# Interface mutations in a nanobody designed against a DUF4253 domain-containing protein

The starting design was a nanobody (VHH) modelled against helices and adjoining loops of a DUF4253 domain-containing protein from Micromonosporaceae.

Target sequence: MNPTQKPDPTPGALADLTPADILRCAARYLELRGWTQGVPYELAEHPAFPPACPLGAITVAIYGYPAAIDGHSDDIAATLRDTTIRVLADFLRQDGHVPEPDAIRCADTQIVADWNDDPWRTAAQVTDILRATADEWDWTHATEDDFETYADACVWAEKNPTREGFLAWRAGQ

Starting nanobody: QLQLVESGGGLVQAGGSMRLSCAASRNIFFYFMGWHRQAPGKQRELVAKIEGGVTYYADSVKGRFTISRDNTKNTVYLQMNSLKVEDTAVYYCAAYDFTDEPDYWGQGTQVTVSS

Modelled complex:
């Protein structure tokens, strides 16, 4: 994509996508294009598909280019970006990855950036957290119909339903 | 190894409509997706792309063609309206692994627009 071109919004293009979908895409992006700290994007490395932090990777997954991670807008893309960042930030808050004073008073983007920028952080830890967050989102937002269908499949296979089994079953659907 | 299979091509009269489908062997959201076409004796050219929530169209098809996807079916579509004879080409589905050039191609489907 030409980085100077501003694509028009496309109705419906994001309609079926969840924060979990975006988080998994961001994890793949970091694995393919590179992980960085201290900035959303390392644009000097590659202007179109730069190494990124999780905020940048989420944004590229939604916009298709290294757009602003916190631009103010009412559109569907910006809403999904901000929602996905909140989902990740909340996961970090819940699992004890954030010191308690920061968890209470820091914005979602600051929570994610500070966690990412820890000198001991590794790329694998970042992609693992993105995918763990996605799994937790899928688990907590599964529909009653999904659970009922999964439970019926477990009865047929003579297996007990589990979180891991549900997630594996849903991935195969 | 992502596999892409196009369908929906064929013969259509000018002014008509046709929808192409591209079925993918894996979750297509992990890829940016596009359609290219190649007329006999010409270079393959980009027709449309869908990258996250944004789409891009070649000037020659803007307003007439619509790219879309259904992530639950791992399928990308190209809706082609107001078809012209110059739209006659083999249409290829393409996938991008966060690159400027396609990493994966389908086998192509022939679209022939008769006057």

Residues are numbered sequentially along each chain, not by an antibody scheme. In CDR1, Phe29, Phe30 and Tyr31 lay along target residues Leu17 to Arg28, while Phe32 met target Phe49 and Gly64. CDR2 faced the target's N-terminal region, and its Gly53 formed a main-chain hydrogen bond with target Ile62. In CDR3, Asp97 made a salt bridge with target Arg28, and Phe98 sat among target Cys25, Tyr29, Leu32, Arg33 and Phe49.

All structures and effects came from computational prediction, and nothing was measured in a laboratory. Each nanobody mutant was compared with the parent sequence, the best design up to that point.

## The CDR1 and CDR2 contact surface

Mutating phenylalanine 30 to lysine and valine 54 to arginine greatly reduced predicted binding, leaving no reliable model of the complex. Phe30 had rested against target Arg24, Cys25 and Arg28, and Val54 against target Pro7 and Tyr63. Positive charge may have suited neither the arginine-rich site nor the largely nonpolar one.

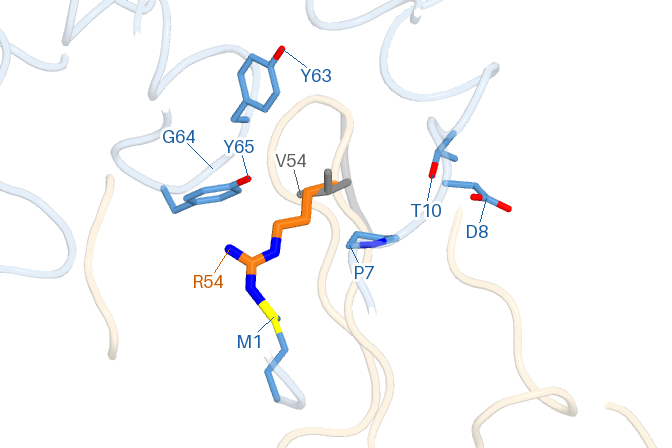
Valine 54 (gray) to arginine (orange), with target residues including Pro7, Thr10 and Tyr63 in blue. Throughout, dashed lines are the polar contacts of just the one model drawn; a bond that most other predictions lack is treated as absent in the text.

Phenylalanine 32 to valine, with isoleucine 50 to threonine, was predicted to be damaging. Phe32 had reached target Phe49 and Gly64, whereas Ile50 only grazed target Ala13. Loss of the ring was a plausible cause, although the mutant's placement was uncertain.

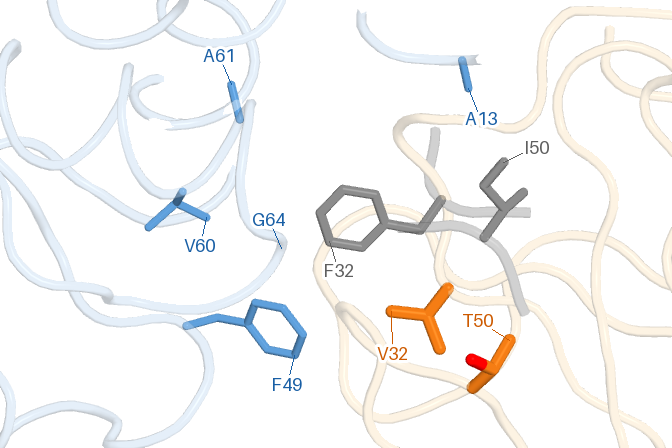
Phenylalanine 32 to valine and isoleucine 50 to threonine, with target Ala13, Phe49 and Gly64.

Combining phenylalanine 32 to serine, glutamate 51 to leucine and aspartate 97 to glutamine reduced predicted binding. The mutations removed the ring against target Phe49, a marginal contact near target Gly64 and the charge paired with target Arg28. No dependable arrangement emerged, and their effects could not be separated.

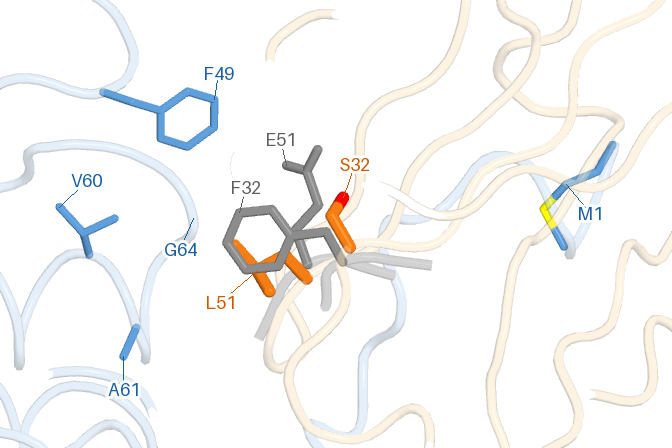
Glutamate 51 to leucine and phenylalanine 32 to serine, with target Phe49 and Gly64.

Changing tyrosine 56 to glutamate improved predicted binding, and this mutant became the parent sequence. Tyr56 had leaned on target Gln5, while Glu56 had no stable partner. Framework Arg69 gained a hydrogen bond to the backbone of target Ala13, so the benefit may have been indirect.

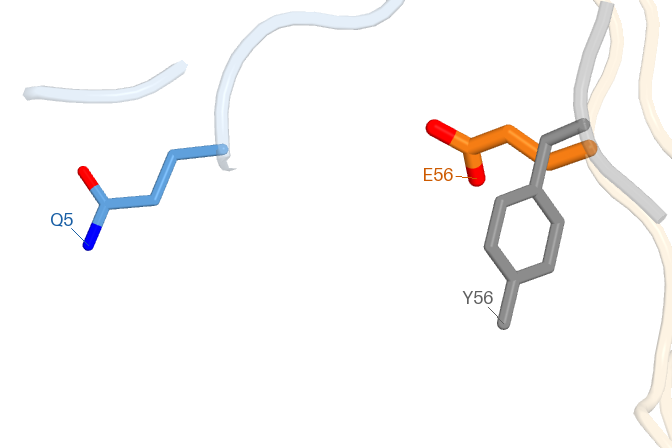
Tyrosine 56 to glutamate, with target Gln5.

## The target helix around Arg28 and its surroundings

Phenylalanine 30 to glutamine, methionine 33 to leucine and aspartate 97 to asparagine were together predicted to be highly advantageous, and all were carried forward. Phe30 had contacted target Arg24 and Cys25; Gln30 lay against target Arg24 and Arg28, with a backbone hydrogen bond to the latter. Asn97 replaced the salt bridge to target Arg28 with a hydrogen bond and still touched target Leu32. Position 33 had no lasting target contact before or after. Neutral amides may suit this arginine-rich surface, but no single mutation could be credited.

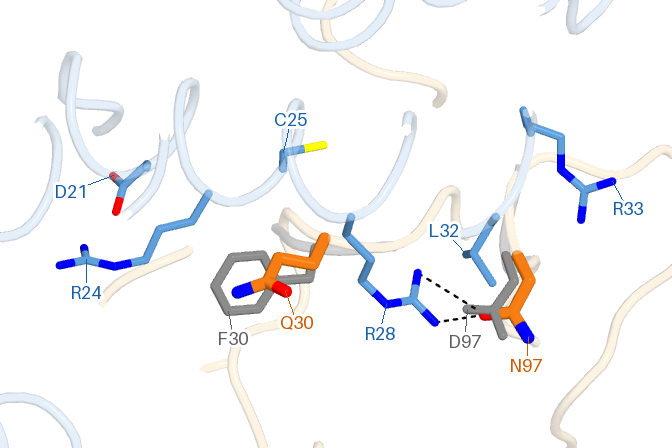
Phenylalanine 30 to glutamine and aspartate 97 to asparagine, with target Arg24, Arg28 and Leu32.

Phenylalanine 32 to valine, now made alone, sharply reduced predicted binding, and the nanobody could not be placed reliably. The short, branched valine probably could not span the distance to target Phe49 and Gly64 as the ring had.

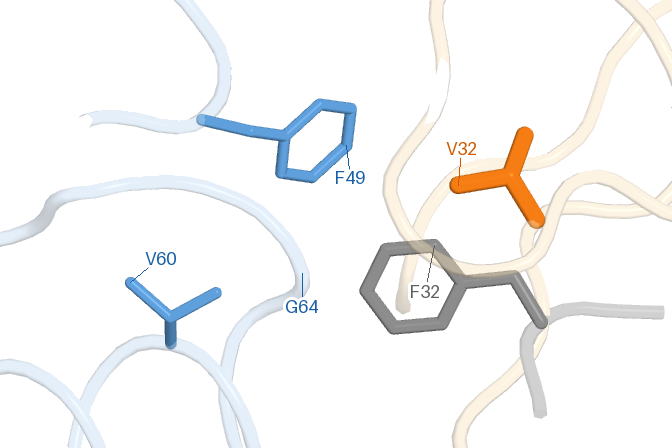
Phenylalanine 32 to valine, with target Phe49, Val60 and Gly64.

With phenylalanine 29 to histidine and threonine 99 to serine, predicted binding was greatly reduced and the complex poorly defined. Phe29 had covered target Leu17, Asp21, Ile22 and Cys25, while Thr99 merely brushed target Arg33 and Phe49. A polar ring on the mostly hydrophobic patch seemed the likelier cause.

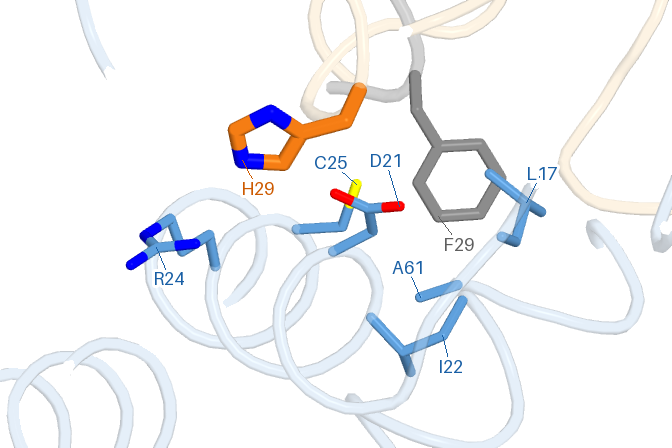
Phenylalanine 29 to histidine, with target Leu17, Asp21, Ile22 and Cys25.

A mutant carrying phenylalanine 29 to tyrosine, phenylalanine 32 to isoleucine and threonine 55 to tyrosine was predicted to be severely damaging. Its orientation was uncertain. A hydroxyl near target Ile22 or loss of the ring against target Phe49 could have contributed, as could bulk at position 55, which had only skimmed target Pro7 and Thr10.

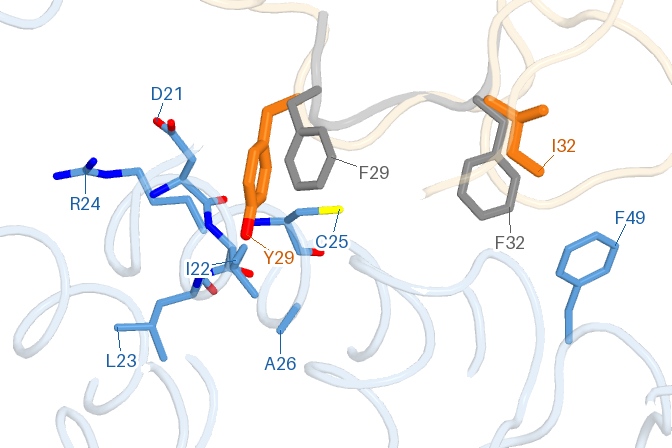
Phenylalanine 29 to tyrosine and phenylalanine 32 to isoleucine, superimposed on the parent's pose, with target Ile22, Cys25 and Phe49.

Glutamate 56 to tryptophan with asparagine 97 to isoleucine strongly reduced predicted binding and gave no trustworthy complex. Isoleucine's side chain cannot reproduce the hydrogen bond from Asn97 to target Arg28. Glu56 had scarcely reached target Lys6, and the tryptophan's contribution was unclear.

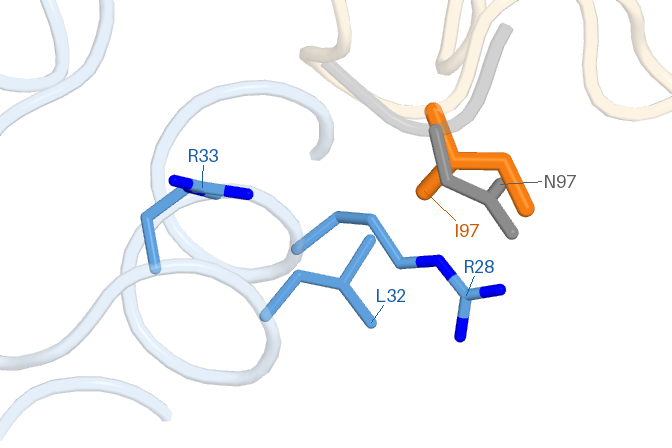
Asparagine 97 to isoleucine, with target Arg28, Leu32 and Arg33.

## The target's N-terminal region and Ile62 to Gly64

Phenylalanine 29 to methionine with valine 54 to phenylalanine was predicted to be advantageous, and both entered the parent sequence. Val54 had touched target Pro7 and Pro9, whereas the larger Phe54 reached a mostly nonpolar site formed by target Pro9, Ile62, Tyr63 and Ala77. Met29 kept target Leu17 and Asp21, exchanging Ile22 and Cys25 for Asp16. Elsewhere, nanobody Ile50 settled against target Ala13, and target Asp16 lost both a nearby like charge (nanobody Asp70) and a backbone hydrogen bond with nanobody Asn71.

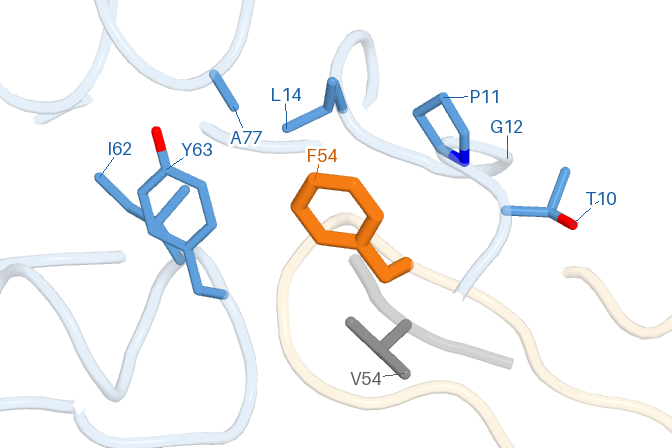
Valine 54 to phenylalanine, with target Ile62, Tyr63 and Ala77.

Mutation of glutamate 51 to tyrosine greatly reduced predicted binding. Tyr51 lay against target Gly64, but the salt bridge to target Lys6 disappeared, as did the contact between nanobody Ile50 and target Ala13. Ring packing apparently could not replace the charge pair.

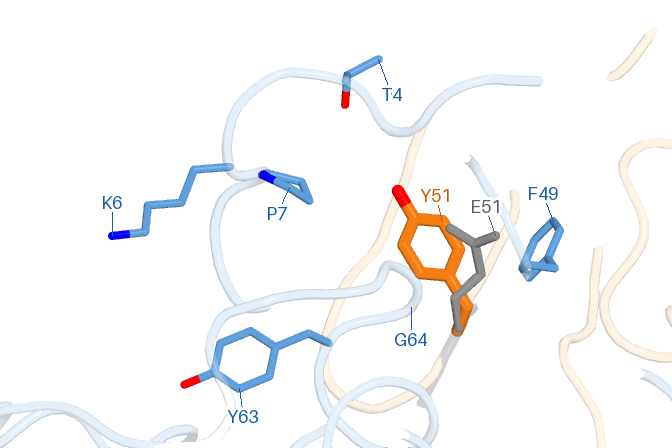
Glutamate 51 to tyrosine, with target Lys6, Tyr63 and Gly64.

Returning phenylalanine 54 to valine reduced predicted binding. Valine contacted target Pro7, Pro9 and Tyr63 but no longer Ile62 or Ala77. Nanobody Met29 also left target Asp16, whose backbone gained a hydrogen bond from nanobody Asn71. This reversal isolated a contribution from Phe54, probably through fuller occupation of its site.

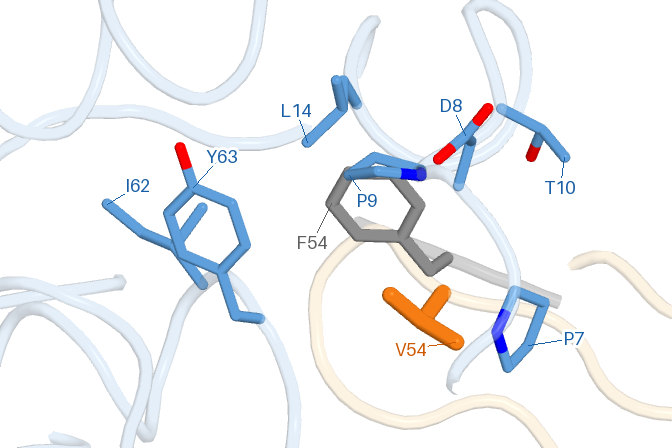
Phenylalanine 54 to valine, with target Pro7, Pro9, Ile62 and Tyr63.

Phenylalanine 32 to serine, glycine 53 to leucine and aspartate 100 to glycine were jointly predicted to be very damaging, with no settled binding mode. Besides the loss of the ring against target Phe49, leucine may have crowded the main-chain hydrogen bond to target Ile62. Asp100 had only grazed target Ala48 and Phe49.

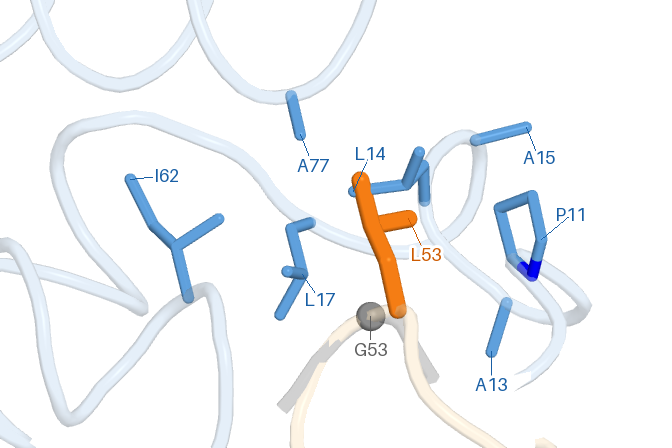
Glycine 53 to leucine, superimposed on the parent's pose, with target Ala13, Leu14 and Ile62.

For methionine 29 to histidine, predicted binding was sharply reduced. Histidine retained target Asp21 but lost Asp16 and Leu17, suggesting a need for a nonpolar side chain. Nanobody Phe54 traded target Ile62 for Tyr65, and framework Arg69 lost its bond to target Ala13. A new hydrogen bond from nanobody Tyr31 to target Arg28 evidently did not compensate.

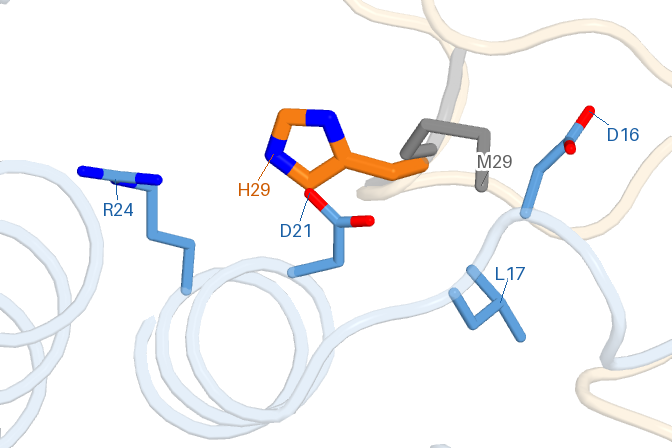
Methionine 29 to histidine, with target Asp16, Leu17 and Asp21.

## CDR3 and the site between target Tyr29 and Phe49

Glycine 52 to alanine, asparagine 97 to glycine and phenylalanine 98 to histidine greatly reduced predicted binding and left the interface unresolved. Gly52 had lightly touched the target around Ala13 and Ile62. Possible causes included crowding there, loss of the amide bonded to target Arg28, and greater polarity where Phe98 had met target Tyr29, Leu32 and Phe49.

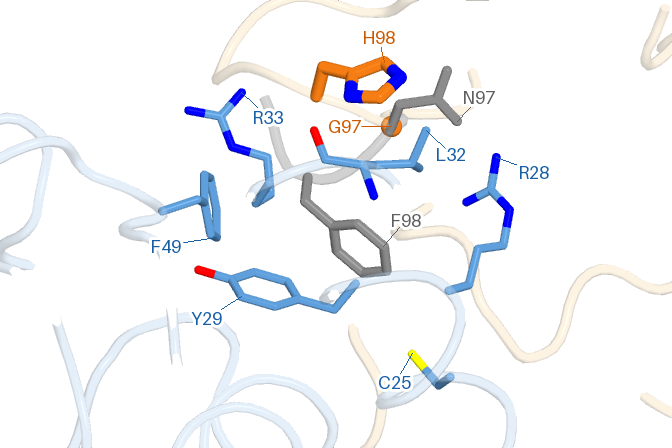
Phenylalanine 98 to histidine and asparagine 97 to glycine, superimposed on the parent's pose, with target Arg28, Tyr29 and Leu32.

The combination of phenylalanine 54 to isoleucine, phenylalanine 98 to leucine and aspartate 100 to glutamate was predicted to be highly damaging. Asp100 had been peripheral, but the rings had engaged target Tyr63 and Tyr29, respectively. Hydrophobicity alone may not replace their size and shape, although no reliable complex was available to confirm this.

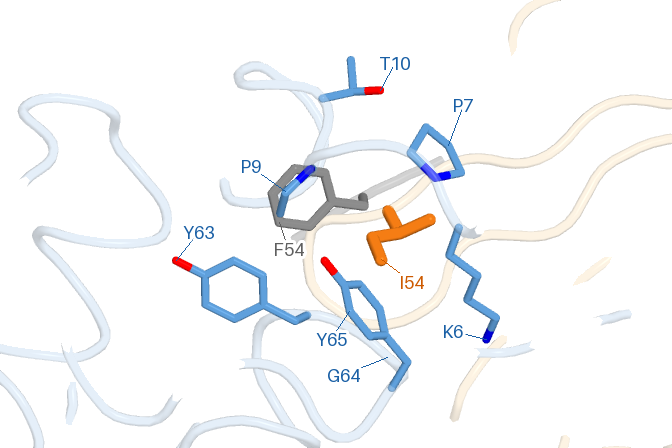
Phenylalanine 54 to isoleucine, with target Pro7, Pro9 and Tyr63.

With phenylalanine 32 to asparagine, phenylalanine 98 to methionine and aspartate 100 to leucine, predicted binding was strongly reduced and the nanobody's position uncertain. Both rings that had contacted target Phe49 were removed, which probably mattered more than the peripheral mutation at position 100.

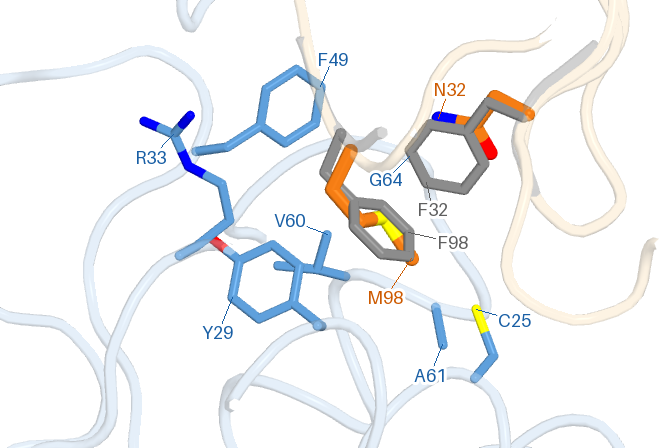
Phenylalanine 98 to methionine and phenylalanine 32 to asparagine, superimposed on the parent's pose, with target Tyr29, Phe49 and Gly64.

## The complete interface

The best design carried Met29, Gln30, Leu33, Phe54, Glu56 and Asn97. Its predicted binding was greatly improved over the starting design, and its interface was modelled with confidence.

Final nanobody: QLQLVESGGGLVQAGGSMRLSCAASRNIMQYFLGWHRQAPGKQRELVAKIEGGFTEYADSVKGRFTISRDNTKNTVYLQMNSLKVEDTAVYYCAAYNFTDEPDYWGQGTQVTVSS

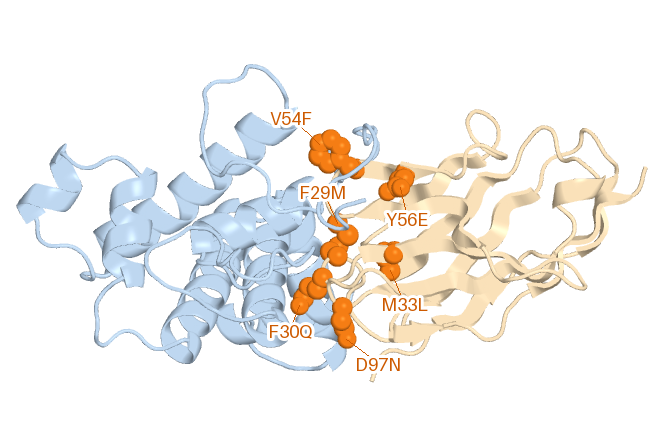
The final complex, with the target in pale blue, the nanobody in pale orange and side chains differing from the start as orange spheres.

The predictions favored phenylalanine at nanobody position 32, against target Phe49, and at 54, against target Ile62 and Tyr63. They also favored keeping Phe98 beside target Tyr29, although it was only mutated in combinations. Position 29 was best served by a nonpolar side chain, methionine or phenylalanine, over target Leu17.

Among polar residues, the predictions favored Glu51 opposite target Lys6 and, on combined evidence only, the amides Gln30 and Asn97 around target Arg28. The final model also retained the Gly53 main-chain bond to target Ile62, while framework Arg69 bonded to target Ala13 and formed a salt bridge with target Asp16.

Single mutations argued against valine at nanobody positions 32 and 54, histidine at 29 and tyrosine at 51. Less directly, the predictions disfavored positive charge at 30 and 54, bulk at 53, loss of hydrogen bonding at 97 and replacement of Phe98.